# Shaping a nanobody against an AraC family regulator

A phenylalanine in a loop of the target joins a valine and a tyrosine from neighboring helices to form a hydrophobic patch. The target is a bacterial transcriptional regulator of the AraC family, and the binder is a nanobody. Every outcome and structure here reflects how a prediction model sees the interface, with nothing measured in a laboratory.

Target sequence: MNKIAKAITGNTVKSFIDNFVILEIKRQLAISDISIKELTYLMGFEEPTNFVKYFKKHTSHSPSQFRKILKK

Starting nanobody: QLQLVESGGGLVQPGGSLRLSCEASGSISRFYLMAWYRQAPGKQRELVAWISRLGTTYYADSVKGRFTISRDNAKNTVYLQMNSLRPEDTAIYYCAASEFVGGDRETHWGKGTPVTVSS

Predicted structure:
């Protein structure tokens, strides 16, 4: 696989902006009792399904699954 | 369609200060991230700073302690206060705004405002 082509296209390369967004979501899941629905709207997603899709794409977990892992 | 208009750039002496503004044509409260990038001649565009919807900030190591990003949702504006400017800060500065569209991230760019730091 050509790493340069992946970096140029942006479709297959995780951006460093997305890394910081994911870090912010993970912090909220770890430090507060905010519901997944409330966190969806706090982060600027229109619907919870879009939020879950985004988080799964970048972490391979749903937000609920990730929070459960952190609290165990 | 979203428009981002940067202003406040110009010529300044080393050690001086400038305040950049980026005004959006719509509410910036919906964007999870507002950012400043810069591009010097012959170099790739690089991240300078960003601020999230939650007020979390990030700064590139080269500008930490000298630059401050802020946002004013009522004015639909993001600012970059640049202090202790150095010749290395010479670049075109771009405002960027990121939003979620259907679970994907989309980024919008301004046209840029030039900053020159020279004696």
């Amino acid at each position: 696989m050509n790493k340069i082509a992946k970096a140029i296209t942006g479709n297959t390369v995780k951006s460093f902006i997305d890394n910081f967004v994911i870090l912010e979501i993970k912090r909220q899941l770890a430090i507060s009792d905010i519901s997944i629905k409330e966190l969806t709207y706090l982060m600027g997603f229109e619907e919870p399904t879009n939020f879950v899709k985004y988080f799964k794409k970048h972490t391979s977990h749903s937000p609920s699954q990730f929070r459960k892992i952190l609290k165990k | 369609q979203l428009q981002l208009v940067e202003s406040g750039g110009g010529l300044v002496q080393p050690g001086g200060s400038l305040r950049l503004s980026c005004e959006a044509s719509g509410s910036i409260s919906r964007f999870y991230l507002m950012a400043w990038y810069r591009q010097a001649p012959g170099k790739q565009r690089e991240l300078v700073a960003w601020i999230s919807r939650l007020g979390t900030t990030y700064y590139a190591d080269s500008v930490k302690g000298r630059f401050t990003i802020s946002r004013d949702n009522a004015k639909n504006t993001v600012y970059l206060q640049m202090n202790s400017l150095r010749p290395e800060d010479t670049a075109i500065y771009y405002c960027a705004a990121s939003e979620f569209v259907g679970g994907d991230r989309e980024t919008h760019w301004g046209k840029g405002t030039p900053v020159t730091v020279s004696s």

Residues are numbered sequentially along each chain, without an antibody scheme. Mutations are always in the binder, and each variant is built from and compared with the baseline, the best design so far.

## CDR2 and the target backbone

R53F replaces an arginine that hydrogen-bonds to the backbone of target Tyr41 and Leu42 and lies against Leu42, Met43 and Gly44. Predicted binding is reduced. The binder's placement becomes uncertain, perhaps because a rigid ring without hydrogen-bonding groups suits exposed backbone poorly.

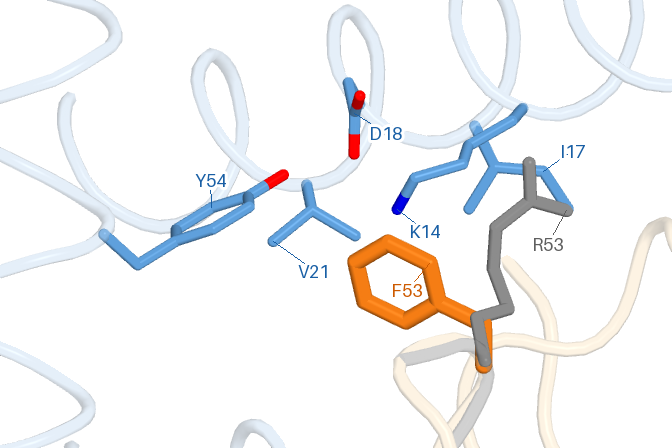
R53F near target Ile17, Asp18 and Val21, with the old binder overlaid on the new pose (old side chain gray, new orange, target blue). Here and below, any dashes link polar atoms that lie close in one sampled model; a bond that most other predictions lack is treated as absent in the text.

R53S puts serine in place of the same arginine. The variant ranks about the same, so the baseline stays. Serine keeps the hydrogen bond to target Leu42, while binder Tyr37 and Gln44 gain contacts with target Val13 and Thr9, respectively. A polar group may matter more here than length or charge.

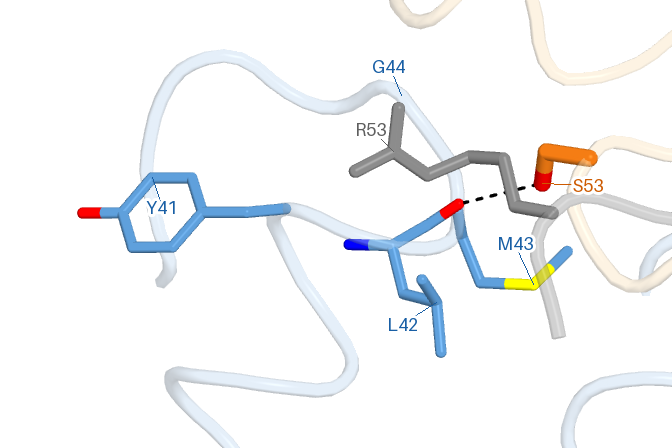
R53S beside target Tyr41, Leu42, Met43 and Gly44.

## CDR3 and the aromatic patch

G103W adds a large ring where glycine only grazes target Phe45, Asn50, Tyr54 and Lys57. Predicted binding is unchanged, and the mutation is not kept. Tryptophan rests against target Asn50, Lys53, Tyr54 and Lys57, so added contact need not bring an advantage.

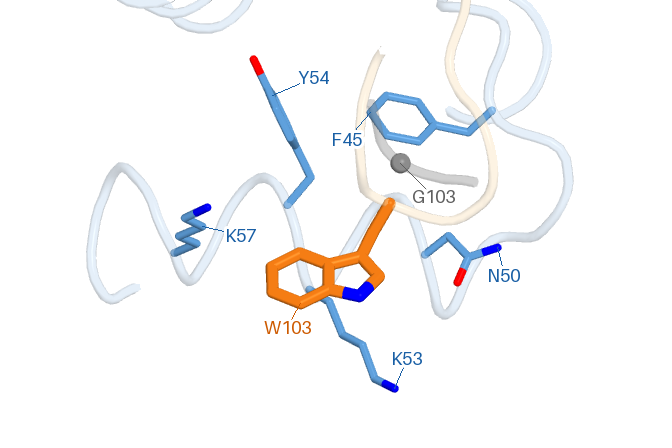
G103W among target Asn50, Lys53, Tyr54 and Lys57.

F100L swaps out the ring that sits against target Val21, Phe45 and Tyr54. The calculation disfavors it. No reliable pose emerges, which suggests that hydrophobicity alone cannot replace a flat ring among aromatic neighbors.

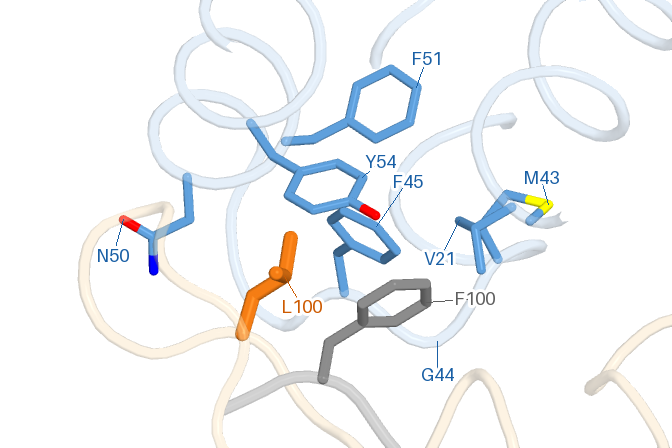
F100L with target Val21, Phe45 and Tyr54.

F100M+G102L replaces that ring with methionine and enlarges a glycine lying just within reach of target Asn50. This pair ranks lower. Its geometry is unresolved, and either lost aromatic packing or a less flexible loop could be responsible.

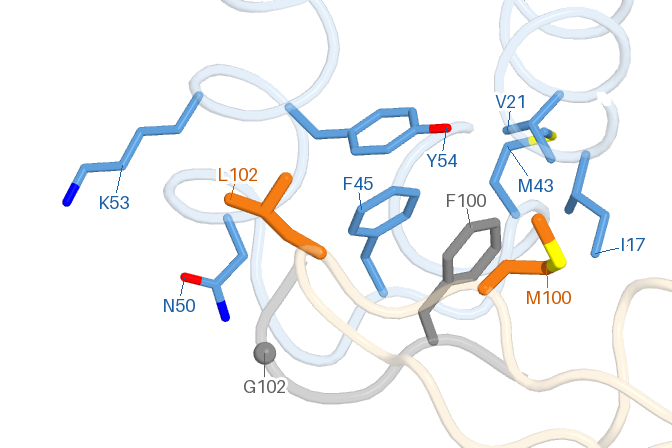
F100M+G102L near target Val21, Phe45, Asn50 and Tyr54.

S52H+F100M combines the same methionine with histidine at a CDR2 serine that brushes target Glu24. The variant is predicted to bind worse. Its docking is uncertain too; losing Phe100 is the common thread, although histidine may contribute.

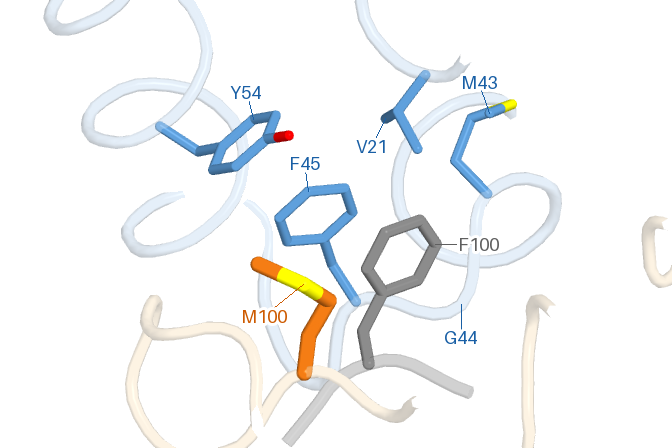
F100M beside target Val21, Met43, Phe45 and Tyr54.

F100I+D104N puts isoleucine at the ring position and neutralizes the aspartate that forms a salt bridge with target Lys57. Predicted binding is reduced. No dependable structure results, and the effects of shape and charge cannot be separated.

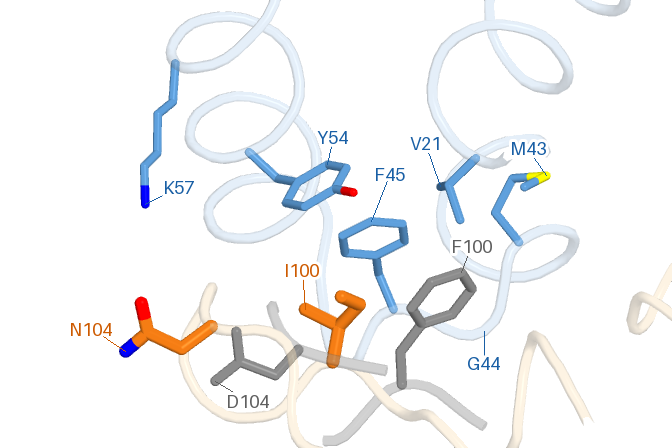
F100I+D104N with target Val21, Phe45, Tyr54 and Lys57.

## Around target Val21 and Glu24

L54N makes a polar residue of the CDR2 leucine that leans on target Glu24, Gln28 and Leu42. It is predicted to be damaging. The binder is no longer placed with confidence, plausibly because an amide is a poor partner for the carbon surfaces of those side chains.

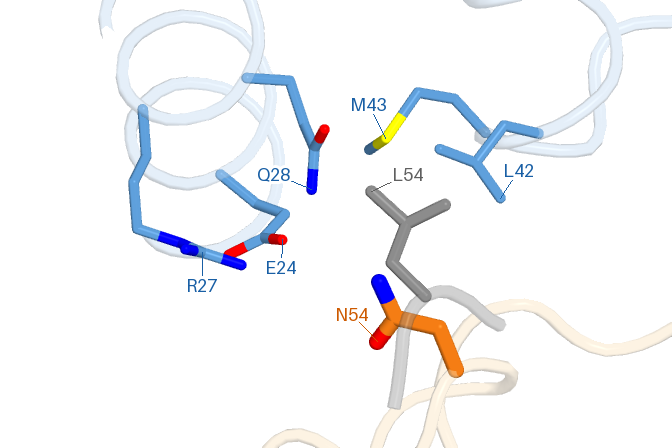
L54N near target Glu24, Gln28 and Leu42.

Y32E introduces an acid where a CDR1 tyrosine covers target Val21. The variant ranks lower. The pose is doubtful, but stripping water from a charge beside valine would probably be costly.

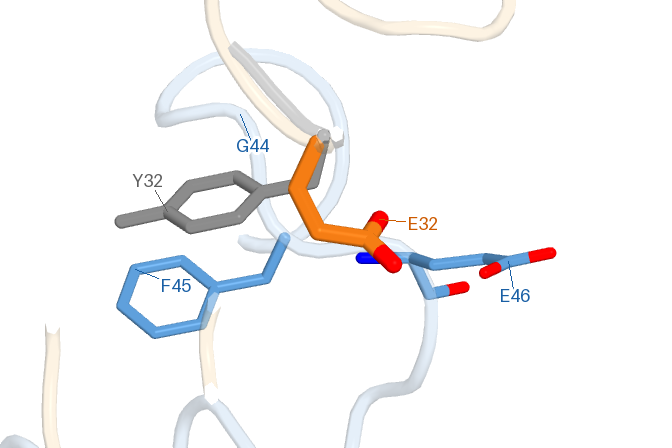
Y32E near target Gly44, Phase-adjacent residues Phe45 and Glu46, with the old binder overlaid on the new pose.

Y32L offers target Val21 a leucine in place of that tyrosine. It too is disfavored, with no trustworthy pose. Since both charged and nonpolar replacements fall short, the ring's size or shape probably matters.

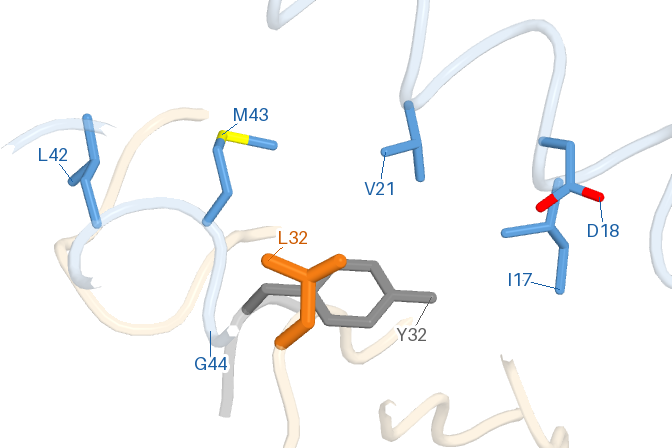
Y32L with target Ile17, Val21 and Met43.

## The flanks of CDR2 and the tip of CDR3

T57I changes a CDR2 threonine that has no consistent contact with the target. Predicted binding is improved, and this variant becomes the baseline. Isoleucine makes no lasting contact either, so the contacts do not explain the gain.

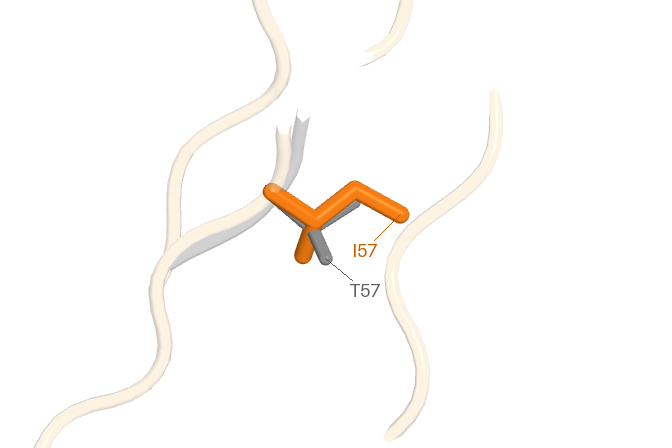
T57I, with the old binder overlaid on the new pose and no target residue near enough to draw.

F100S+G103P removes the ring from target Val21, Phe45 and Tyr54, and puts proline at a glycine that skims target Asn50 and Tyr54. The variant ranks far lower. Its placement is unreliable; serine may leave the hydrophobic patch uncovered while proline distorts the loop.

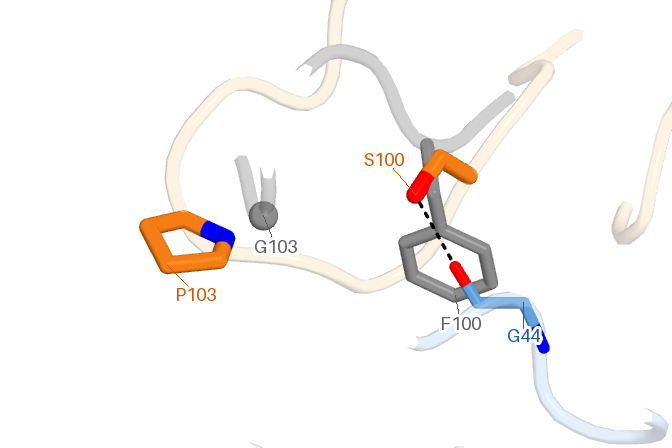
F100S+G103P near target Gly44, with the old binder overlaid on the new pose.

S52T+T56S adds a methyl group at one position and removes one at another. Binder Ser52 lightly touches target Phe20 and Glu24, while Thr56 contacts that phenylalanine and hydrogen-bonds to the glutamate. The calculation favors the pair, which joins T57I in the baseline.

Both new residues meet target Phe20, although the Glu24 hydrogen bond is absent. Binder Tyr37 gains contact with target Val13, and binder Leu33 loses target Ile17. A better fit around Phe20 is plausible, but neither mutation can be credited alone.

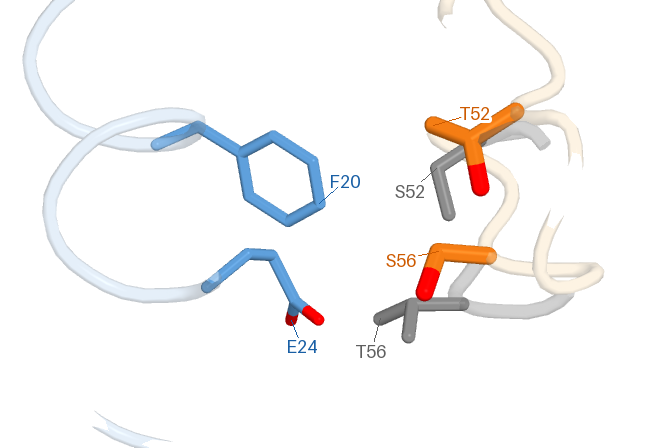
S52T+T56S beside target Phe20 and Glu24.

## CDR3 and the charged rim

R105L replaces an arginine that forms a salt bridge with target Asp18, lies along Ile17 and hydrogen-bonds to the backbone of Lys14, close to that lysine's like charge. It is predicted to be tolerated but is not carried forward. Leucine keeps the Ile17 contact, binder Asp104 pairs with target Lys14, and binder Tyr32 reaches target Phe20. These contacts and relief from repulsion may offset the lost polar bonds.

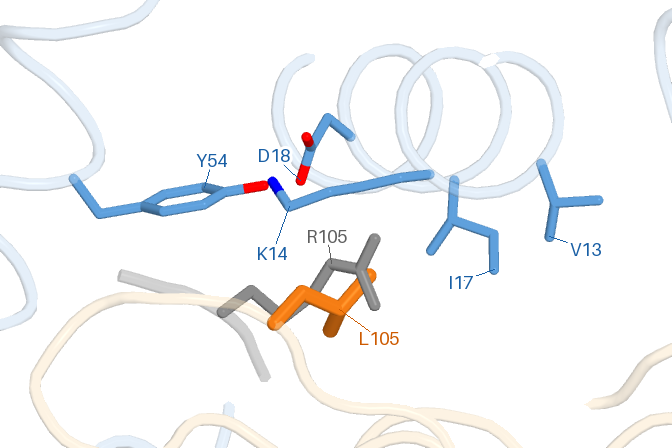
R105L with target Lys14, Ile17 and Asp18.

Y32W+D104A enlarges the ring now touching target Val21 and Met43, and removes the acid paired with target Lys57. Predicted binding is sharply reduced. Tryptophan spreads over target Phe20, Val21, Glu24 and Met43, whereas alanine holds no stable contact. The missing salt bridge is a likely cause, though the larger ring could also fit badly.

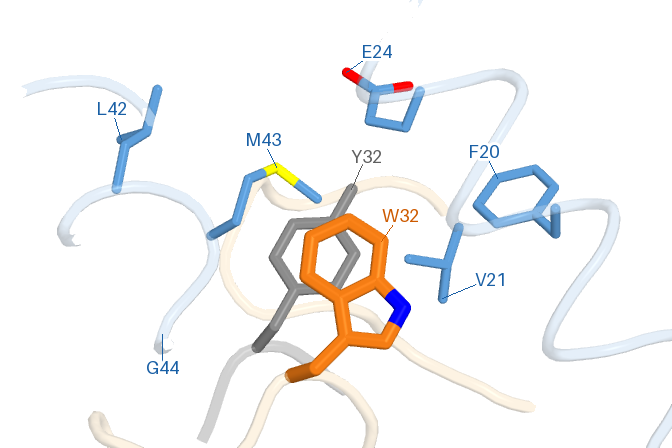
Y32W among target Phe20, Val21, Glu24 and Met43.

S98D places an acid at a serine with no regular target partner. The variant is predicted to bind better and becomes the baseline. Aspartate only brushes target Ile17, while binder Phe100 gains target Met43 and binder Thr52 loses target Phe20. The effect may be indirect, through the shape of CDR3.

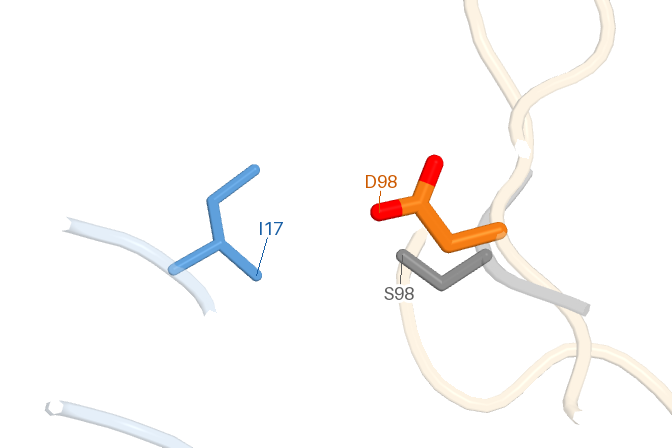
S98D near target Ile17.

G102S+R105S puts serines at the glycine bordering target Asn50 and at the arginine spanning target Lys14, Ile17 and Asp18. The calculation strongly disfavors this pair. Binder Ser102 remains marginal, and Ser105 hydrogen-bonds to target Lys14 but loses Ile17 and Asp18.

Binder Phe100 also loses target Met43, and new contacts from binder Leu33 to target Ile17 and binder Asp104 to target Lys14 do not compensate. Because leucine is tolerated at position 105, lost nonpolar contact seems a likelier cause than lost charge, though replacing Gly102 may matter too.

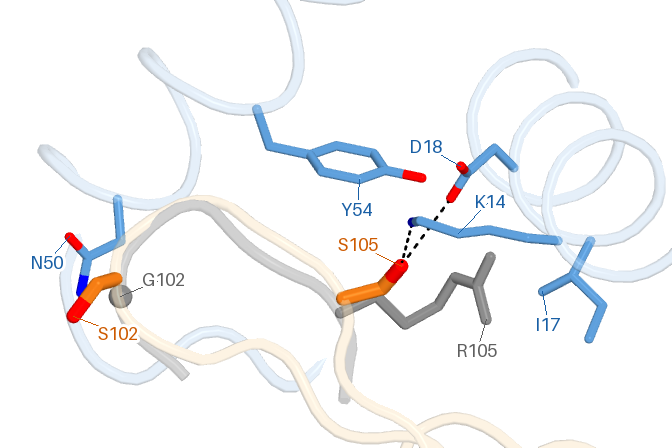
G102S+R105S with target Lys14, Ile17, Asp18 and Asn50.

## The whole interface

The best design carries S52T+T56S+T57I+S98D and ranks far higher than the start, with a confidently predicted interface.

Final nanobody: QLQLVESGGGLVQPGGSLRLSCEASGSISRFYLMAWYRQAPGKQRELVAWITRLGSIYYADSVKGRFTISRDNAKNTVYLQMNSLRPEDTAIYYCAADEFVGGDRETHWGKGTPVTVSS

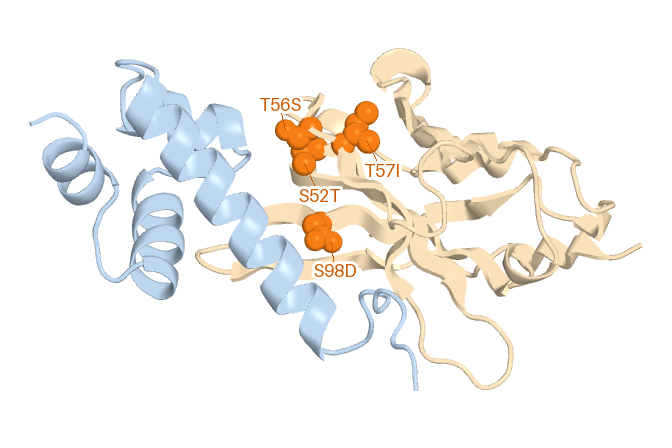
The final complex, with the target pale blue, the binder pale orange and side chains that differ from the start as orange spheres.

In this model, binder Trp50 covers target Phe16, Ile17 and Phe20, and binder Leu47 and Tyr58 also meet Phe16. Framework residues Tyr37, Gln44, Glu46 and Leu47 engage the target's N-terminal stretch. No variant tests these positions. Binder Ser56 now also hydrogen-bonds to target Glu24.

The predictions favor a binder that keeps its hydrophobic contacts: phenylalanine at 100 for the patch around target Phe45, tyrosine at 32 over target Val21, and leucine at 54 against target Leu42. Binder position 53 appears to need a hydrogen-bond donor, and 105 a side chain long enough to cover target Ile17. Binder Asp104, opposite target Lys57, and Gly102 are prudent to keep, although neither is mutated alone.

The predictions argue against non-aromatic replacements at 32 or 100, asparagine at 54 and phenylalanine at 53. They favor modest changes beside the main contacts, at 52 and 56 together, at 57 and at 98.